Tuning a nanobody against a DUF1311 domain-containing protein

The starting design is a 112-residue nanobody set against helices and a C-terminal tail of its target, a DUF1311 domain-containing protein from Enterobacteriaceae. All structures and outcomes here are model predictions, not experimental results.

Target: MKLNIILSTLLLTVSCAGSAASFDCHRATGTDEKTICTDRQLSELDTEMAIKYHWLKGLAGMGVAGEMEDTQRAWLKKRQSCGSDSACLRTRYRQRIQALDKIYDSIPGPVI

Starting nanobody: EVQLVESGGGLVQAGGSLRLSCVASGISVGSNALAWYRQPPGNERDWVATILLNLIKYADSVKGRFTVSRDNAKNTLYLQMNSLEPEDTATYYCWDYKSKIWGQGTLVTVSS

Backbone model:
Amino acid sequence: MKLNIILSTLLLTVSCAGSAASFDCHRATGTDEKTICTDRQLSELDTEMAIKYHWLKGLAGMGVAGEMEDTQRAWLKKRQSCGSDSACLRTRYRQRIQALDKIYDSIPGPVI
Amino acid sequence: EVQLVESGGGLVQAGGSLRLSCVASGISVGSNALAWYRQPPGNERDWVATILLNLIKYADSVKGRFTVSRDNAKNTLYLQMNSLEPEDTATYYCWDYKSKIWGQGTLVTVSS
């Protein structure tokens, strides 16, 4: 009757470790970063944001790419102000992803 | 080593449909920016579509007729081509923006 309890506890502790694509979780010092690293939904949002940011900068012209760098820095300050508030963090990520998606819609055809 | 292999080309009558596949290795179709290009006989390669995560952009000449999708489990990019026209006759290539690698291409011939 007690074997099932031990197995469930072990699986939960191993599967909770998150990661981030935009920063190193082993070096995370901010409360926002630590929260992102331990929350699967936030970790997935960070991954989506980081992939889109990286590729869109490479697809955009120098003026747009510079503007993206400036707005990314401003957005990071807003994310930091959320601290450990997961709902605040999710809102910041979704807003940034939406902004990046609008930039993609504005880029003219092929960039090679 | 990055490799892209297109397939699914062939001869089809005008108004018909084809689905092309691009099987990737050495990269992830789920996270890389990828594109479809086509080269009509005796012409330069023309951009068809680009995909980045959930973001897809089409050339004006194919909007509403062509659809890009992917299967991350098979690491495969698809191009669904509907309402085919003789002007769609070309060798179709997939392209990886990061590695700058082309596939070998698959020929599509649309007869009138």

Numbering runs sequentially along each chain, not by an antibody scheme. The binder's CDR1 and CDR3 gather around target Trp55, CDR2 reaches from target Glu48 and Lys52 to Tyr104 and Ile107, and framework Tyr37 and Trp47 meet the tail. Each variant mutates the incumbent, the best binder so far, and is compared with it.

Does the Thr50→Asn variant show enhanced affinity over the starting design?

Prediction: Yes, enhanced. This CDR2 residue keeps its backbone hydrogen bond with target Tyr104 and adds further hydrogen bonding to it. The amide's longer reach may help, though that need not make the bond essential. Asn50 enters the incumbent.

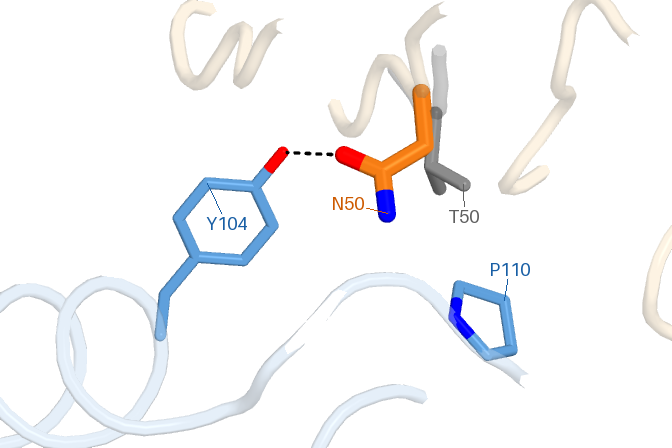
Thr50→Asn beside target Tyr104 and Pro110, with the old side chain gray, the new one orange and target residues blue. Throughout, dashed lines are the polar contacts of just the one model drawn; a bond that most other predictions lack is treated as absent in the text.

What effect does Lys57→Met have on binding?

Prediction: Strongly unfavourable, and the model cannot place the binder reliably. In CDR2, Lys57 lies against target Tyr104 and hydrogen-bonds to the backbone of target Asp105 and Ile107. Methionine has similar length but no amine, suggesting that the charged, hydrogen-donating tip matters. Lys57 stays.

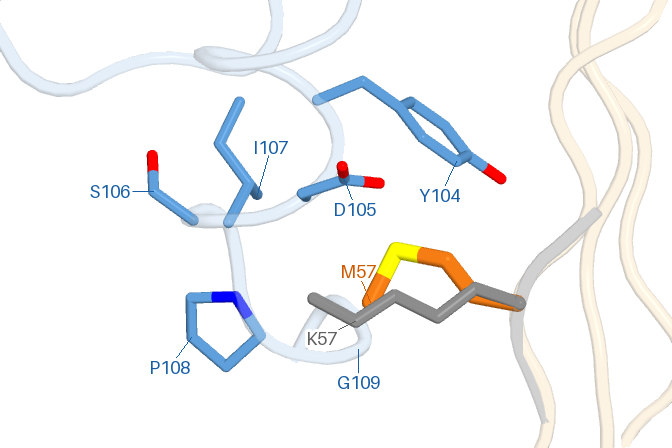
Lys57→Met laid onto the earlier pose, near target Tyr104, Asp105 and Ile107.

Is Ala33→Val with Ile56→Thr bad news for binding?

Prediction: No, it is good news. CDR1 position 33 still rests against target Trp55, now with more hydrophobic surface, while CDR2 position 56 only grazes target Tyr104 either way. Binder Lys57 gains a hydrogen bond to that tyrosine's backbone. This variant alone cannot divide the credit, and both mutations carry forward.

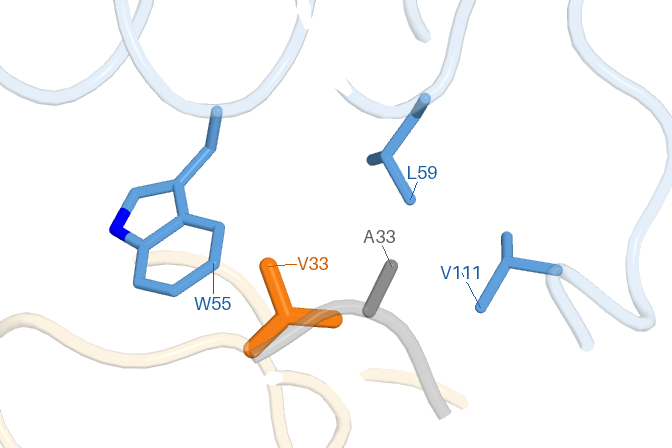
Ala33→Val with target Trp55, Leu59 and Val111.

Is Leu52→Pro a gain-of-affinity mutation?

Prediction: No, it sharply reduces affinity, leaving no dependable pose. Leu52 in CDR2 touches both Trp55 and Tyr104 of the target. Proline probably cannot span these rings and may also distort the loop. Leucine remains.

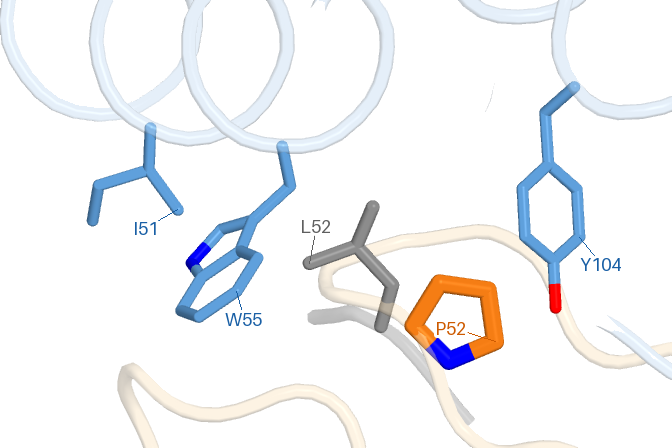
Leu52→Pro overlaid on the earlier pose, with target Ile51, Trp55 and Tyr104.

Is Thr56→Ile a gain, a loss or a wash?

Prediction: A wash. Either side chain just brushes target Tyr104, and new contacts from binder Leu55 to that residue and binder Trp95 to target Val111 bring no net benefit. Since this reversal costs nothing evident, Val33 probably supplied the earlier gain. The incumbent keeps Thr56.

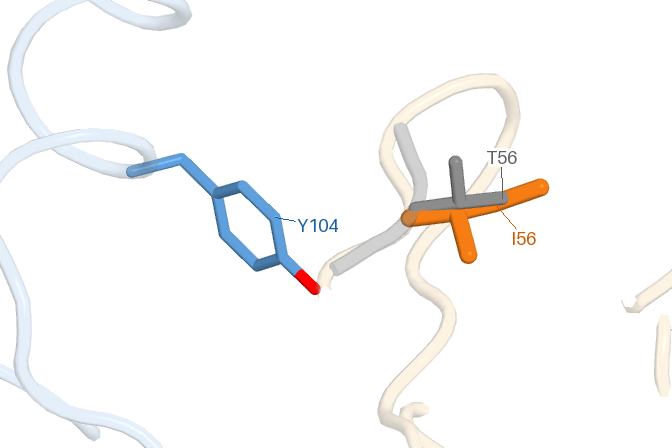
Thr56→Ile next to target Tyr104.

Does Asn54→Tyr with Thr56→Arg raise binding?

Prediction: It does not; it lowers it greatly. In CDR2, Asn54 hydrogen-bonds to target Lys52, whereas tyrosine bonds to target Glu48, Lys52 and Asp101 and lies against the first two. Arg56 stays peripheral. Elsewhere, binder Tyr37 and Leu55 gain hydrogen bonds and Tyr97 loses target Val111. These richer contacts do not explain the drop, and neither mutation is kept.

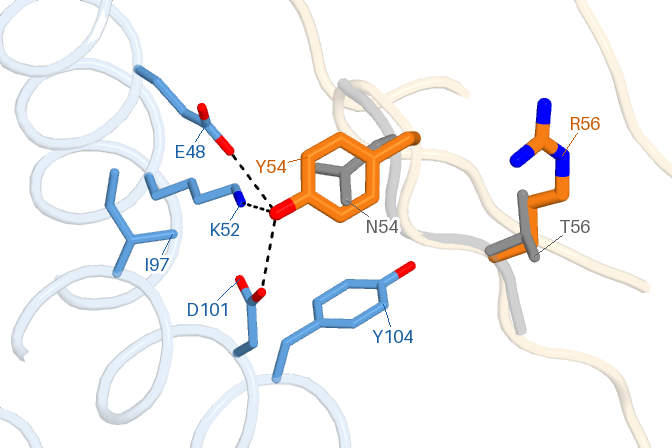
Asn54→Tyr and Thr56→Arg among target Glu48, Lys52, Asp101 and Tyr104.

Does the Ser31→Asp variant show enhanced affinity over the incumbent?

Prediction: No, diminished. The backbone hydrogen bond between this CDR1 residue and target Trp55 survives, but binder Tyr97 loses contact with target Val111. A carboxylate may be costly to shield from water here, although the contacts do not settle the cause. Ser31 stays.

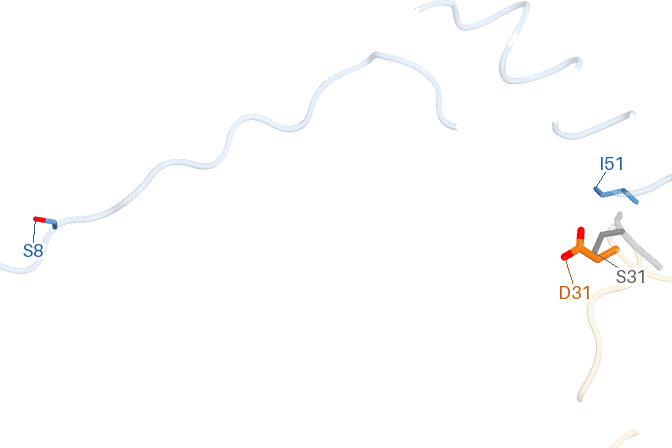
Ser31→Asp near target Ser8 and Ile51.

How does Asn50→Val affect binding?

Prediction: Neutrally; binding is about the same. In this incumbent, Asn50 only skims target Tyr104, Gly109 and Val111, while valine settles against target Pro110. Binder Lys57 gains a backbone hydrogen bond, but Leu52 loses target Tyr104 and Tyr97 loses target Val111. The changes may cancel, and an amide seems dispensable here. Asn50 is retained.

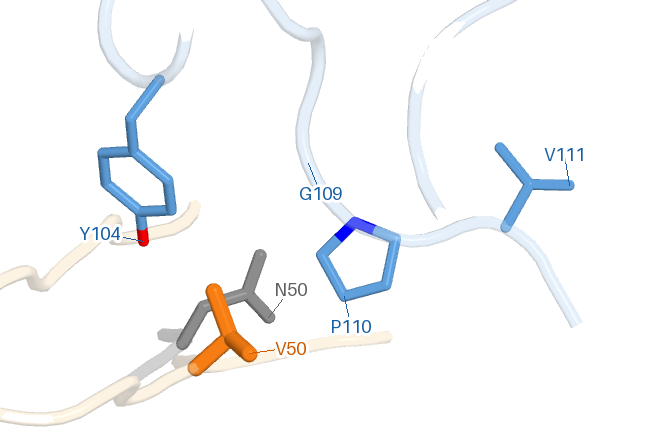
Asn50→Val with target Tyr104, Gly109, Pro110 and Val111.

Is Gly30→Phe bad news for the binder's affinity?

Prediction: No, good news. Glycine at this CDR1 position makes no lasting contact, while phenylalanine lies against target Ile51. Covering that hydrophobic helix side chain with a ring plausibly extends the interface. Phe30 joins the incumbent.

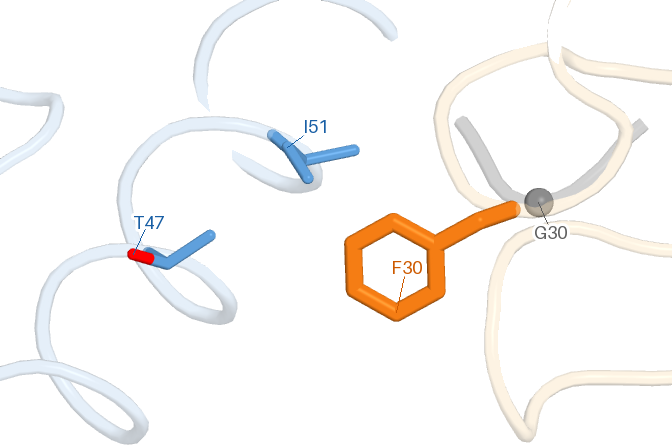
Gly30→Phe beside target Thr47 and Ile51.

Do Lys57→Arg and Lys98→Arg together bring a gain of affinity?

Prediction: No, they reduce it. Arg57 keeps contact with target Tyr104 and the bond to the Ile107 backbone, but loses lysine's bonds to the Tyr104 and Asp105 backbone. CDR3 position 98 leans on target Trp55 either way. A flat guanidinium may fit that backbone less well than a compact amine, though Arg98 could share the blame. Both lysines stay.

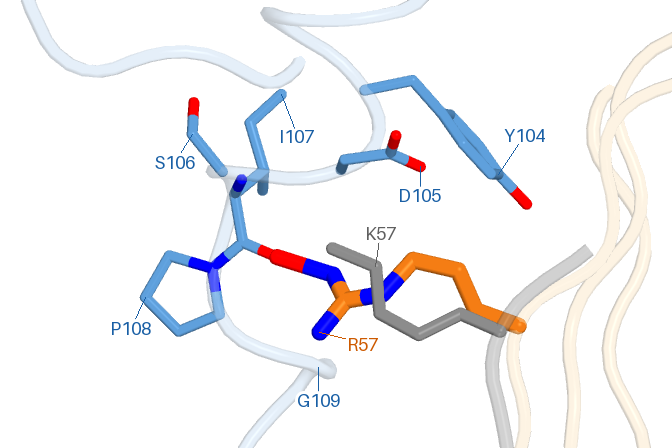
Lys57→Arg against the target stretch from Tyr104 to Gly109.

A quick check on Ser31→Lys with Leu53→Ile: gain, loss or wash?

Prediction: A wash. Lys31 preserves the backbone hydrogen bond with target Trp55, and in CDR2, Ile53 covers target Glu48, Ile51 and Lys52 as leucine does. Unchanged contacts suggest that both swaps are tolerated, but neither is adopted.

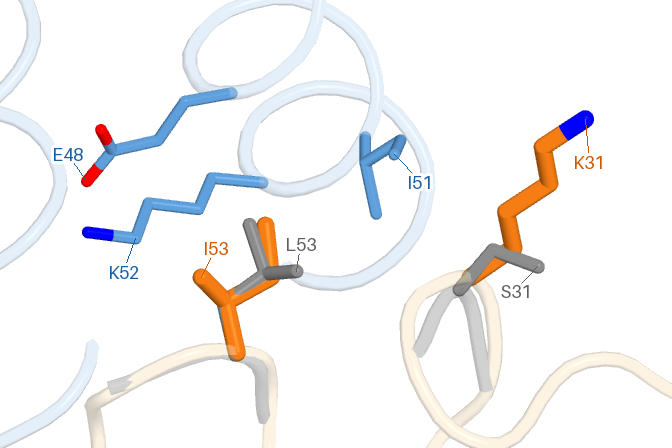
Leu53→Ile and Ser31→Lys with target Glu48, Ile51 and Lys52.

Does Asn54→Arg raise binding?

Prediction: It does not; binding falls steeply. The hydrogen bond to target Lys52 gives way to a salt bridge with target Glu48. With the tyrosine result, this suggests that the site prefers a small residue, or that asparagine supports the CDR2 turn. Asn54 remains.

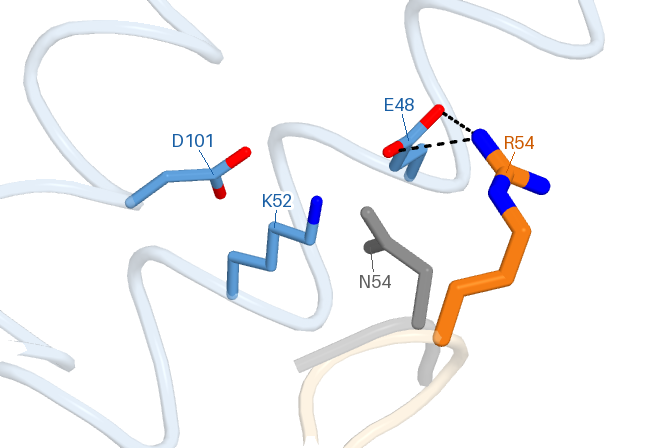
Asn54→Arg among target Glu48, Lys52 and Asp101.

Does Asn54→Tyr with Leu55→Ile enhance affinity over the incumbent?

Prediction: No, it is greatly diminished, and the docking becomes uncertain. In the incumbent, Asn54 bonds to target Lys52 and its neighbour Leu55 nestles among target Lys52, Asp101 and Tyr104. Every variant replacing Asn54 has fared badly, so that mutation is the likelier cause, but isoleucine is untested alone. Both are discarded.

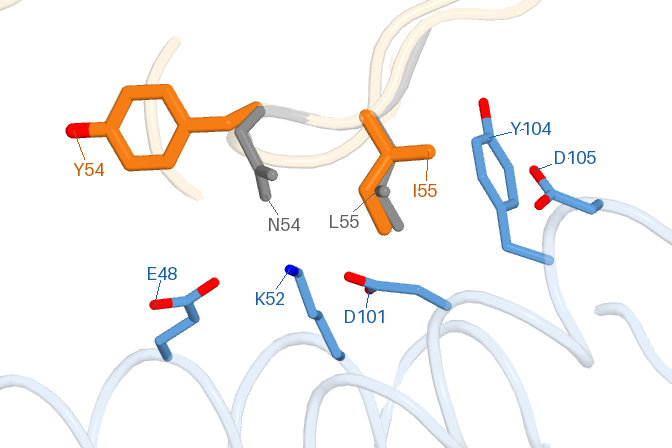
Asn54→Tyr and Leu55→Ile laid near target Glu48, Lys52, Asp101 and Tyr104.

What does Leu52→Thr do to binding?

Prediction: Binding suffers severely, with no trustworthy pose. Leucine here touches target Trp55, Leu56 and Tyr104, a largely hydrophobic patch that short, polar threonine probably cannot fill. Lost hydrophobic reach would also account for the proline result. Leu52 stays.

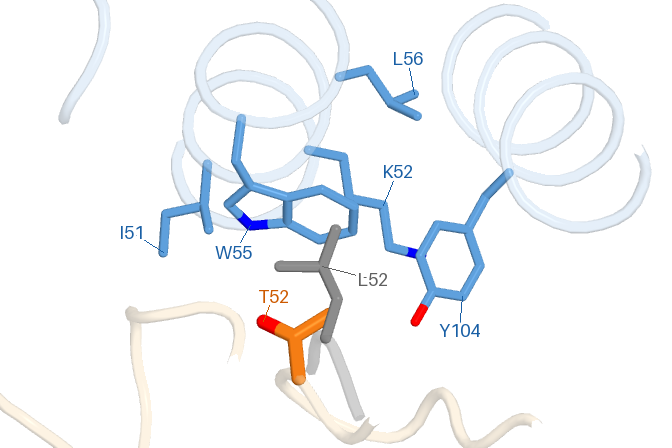
Leu52→Thr near target Trp55, Leu56 and Tyr104.

Is Ser28→Thr with Tyr97→Arg bad news for binding?

Prediction: No, good news. CDR1 position 28 has no stable contact before or after. In CDR3, Arg97 keeps tyrosine's contacts with target Trp55 and Leu59, reaches Ile112 and hydrogen-bonds to the Val111 backbone. Binder Lys57 also meets target Ile112, while Asn50 loses its bonds to target Tyr104 and Gly109, and Leu52 loses target Leu56. Arginine's long stem and polar tip may secure the tail, but its effect is not isolated. Both mutations carry forward.

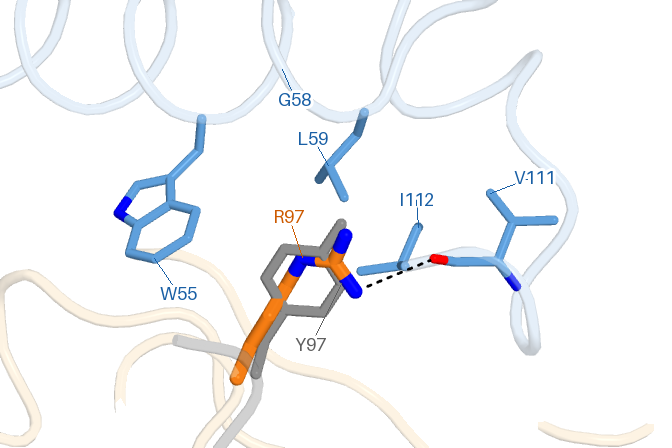
Tyr97→Arg with target Trp55, Leu59, Val111 and Ile112.

Is Asn32→Trp a gain-of-affinity mutation?

Prediction: No, it reduces affinity. In CDR1, tryptophan turns asparagine's faint contact with target Trp55 into a fuller one, but binder Arg97 loses its own contact with that ring. The bulky newcomer may crowd out a better partner. Asn32 stays.

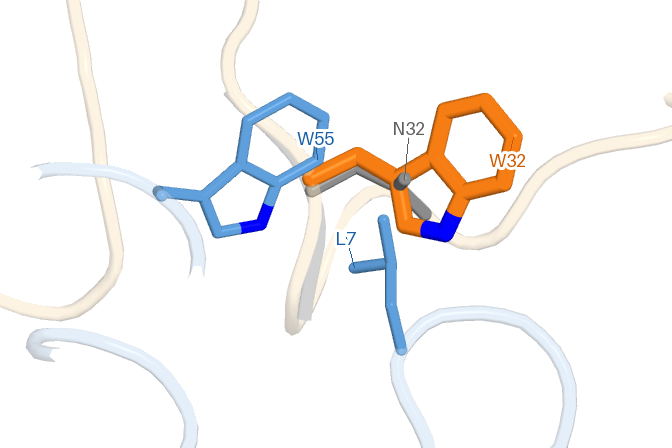
Asn32→Trp beside target Leu7 and Trp55.

The overall best design carries Ser28→Thr, Gly30→Phe, Ala33→Val, Thr50→Asn, Ile56→Thr and Tyr97→Arg. It is predicted to bind far better than the start, with a confidently modelled interface.

Final nanobody: EVQLVESGGGLVQAGGSLRLSCVASGITVFSNVLAWYRQPPGNERDWVANILLNLTKYADSVKGRFTVSRDNAKNTLYLQMNSLEPEDTATYYCWDRKSKIWGQGTLVTVSS

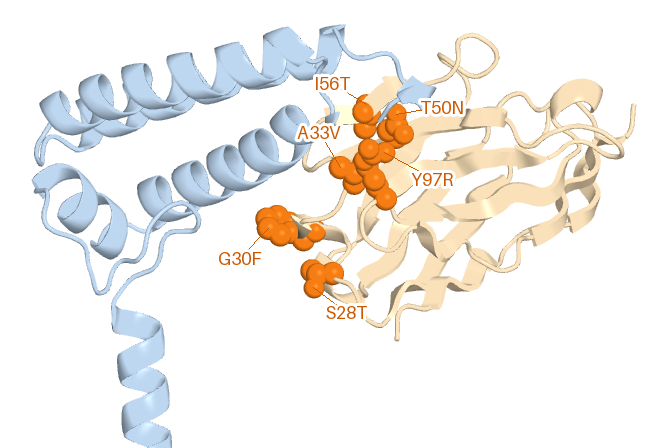
The whole final complex, with the target pale blue, the binder pale orange and side chains that differ from the start as orange spheres.

The predictions favor hydrophobic cover for the target's helices: binder Phe30 and Leu53 on target Ile51, Val33 on Trp55, Leu52 between Trp55 and Tyr104, and Leu55 against Lys52 and Tyr104. They also favor precise polar contacts, with a small amide at binder position 54 for target Lys52 and lysine at 57 for the backbone of target Tyr104, Asp105 and Ile107. Along the tail, binder Trp47 covers target Gly109 and Pro110, and the long Arg97 links target Trp55 and Leu59 to Val111 and Ile112.

Binder positions 50, 53 and 56 appear to allow some variation. The predictions argue against short side chains at 52, bulky ones at 54 or 32, aspartate at 31 and replacing Lys57, even where a mutation adds contacts or preserves charge.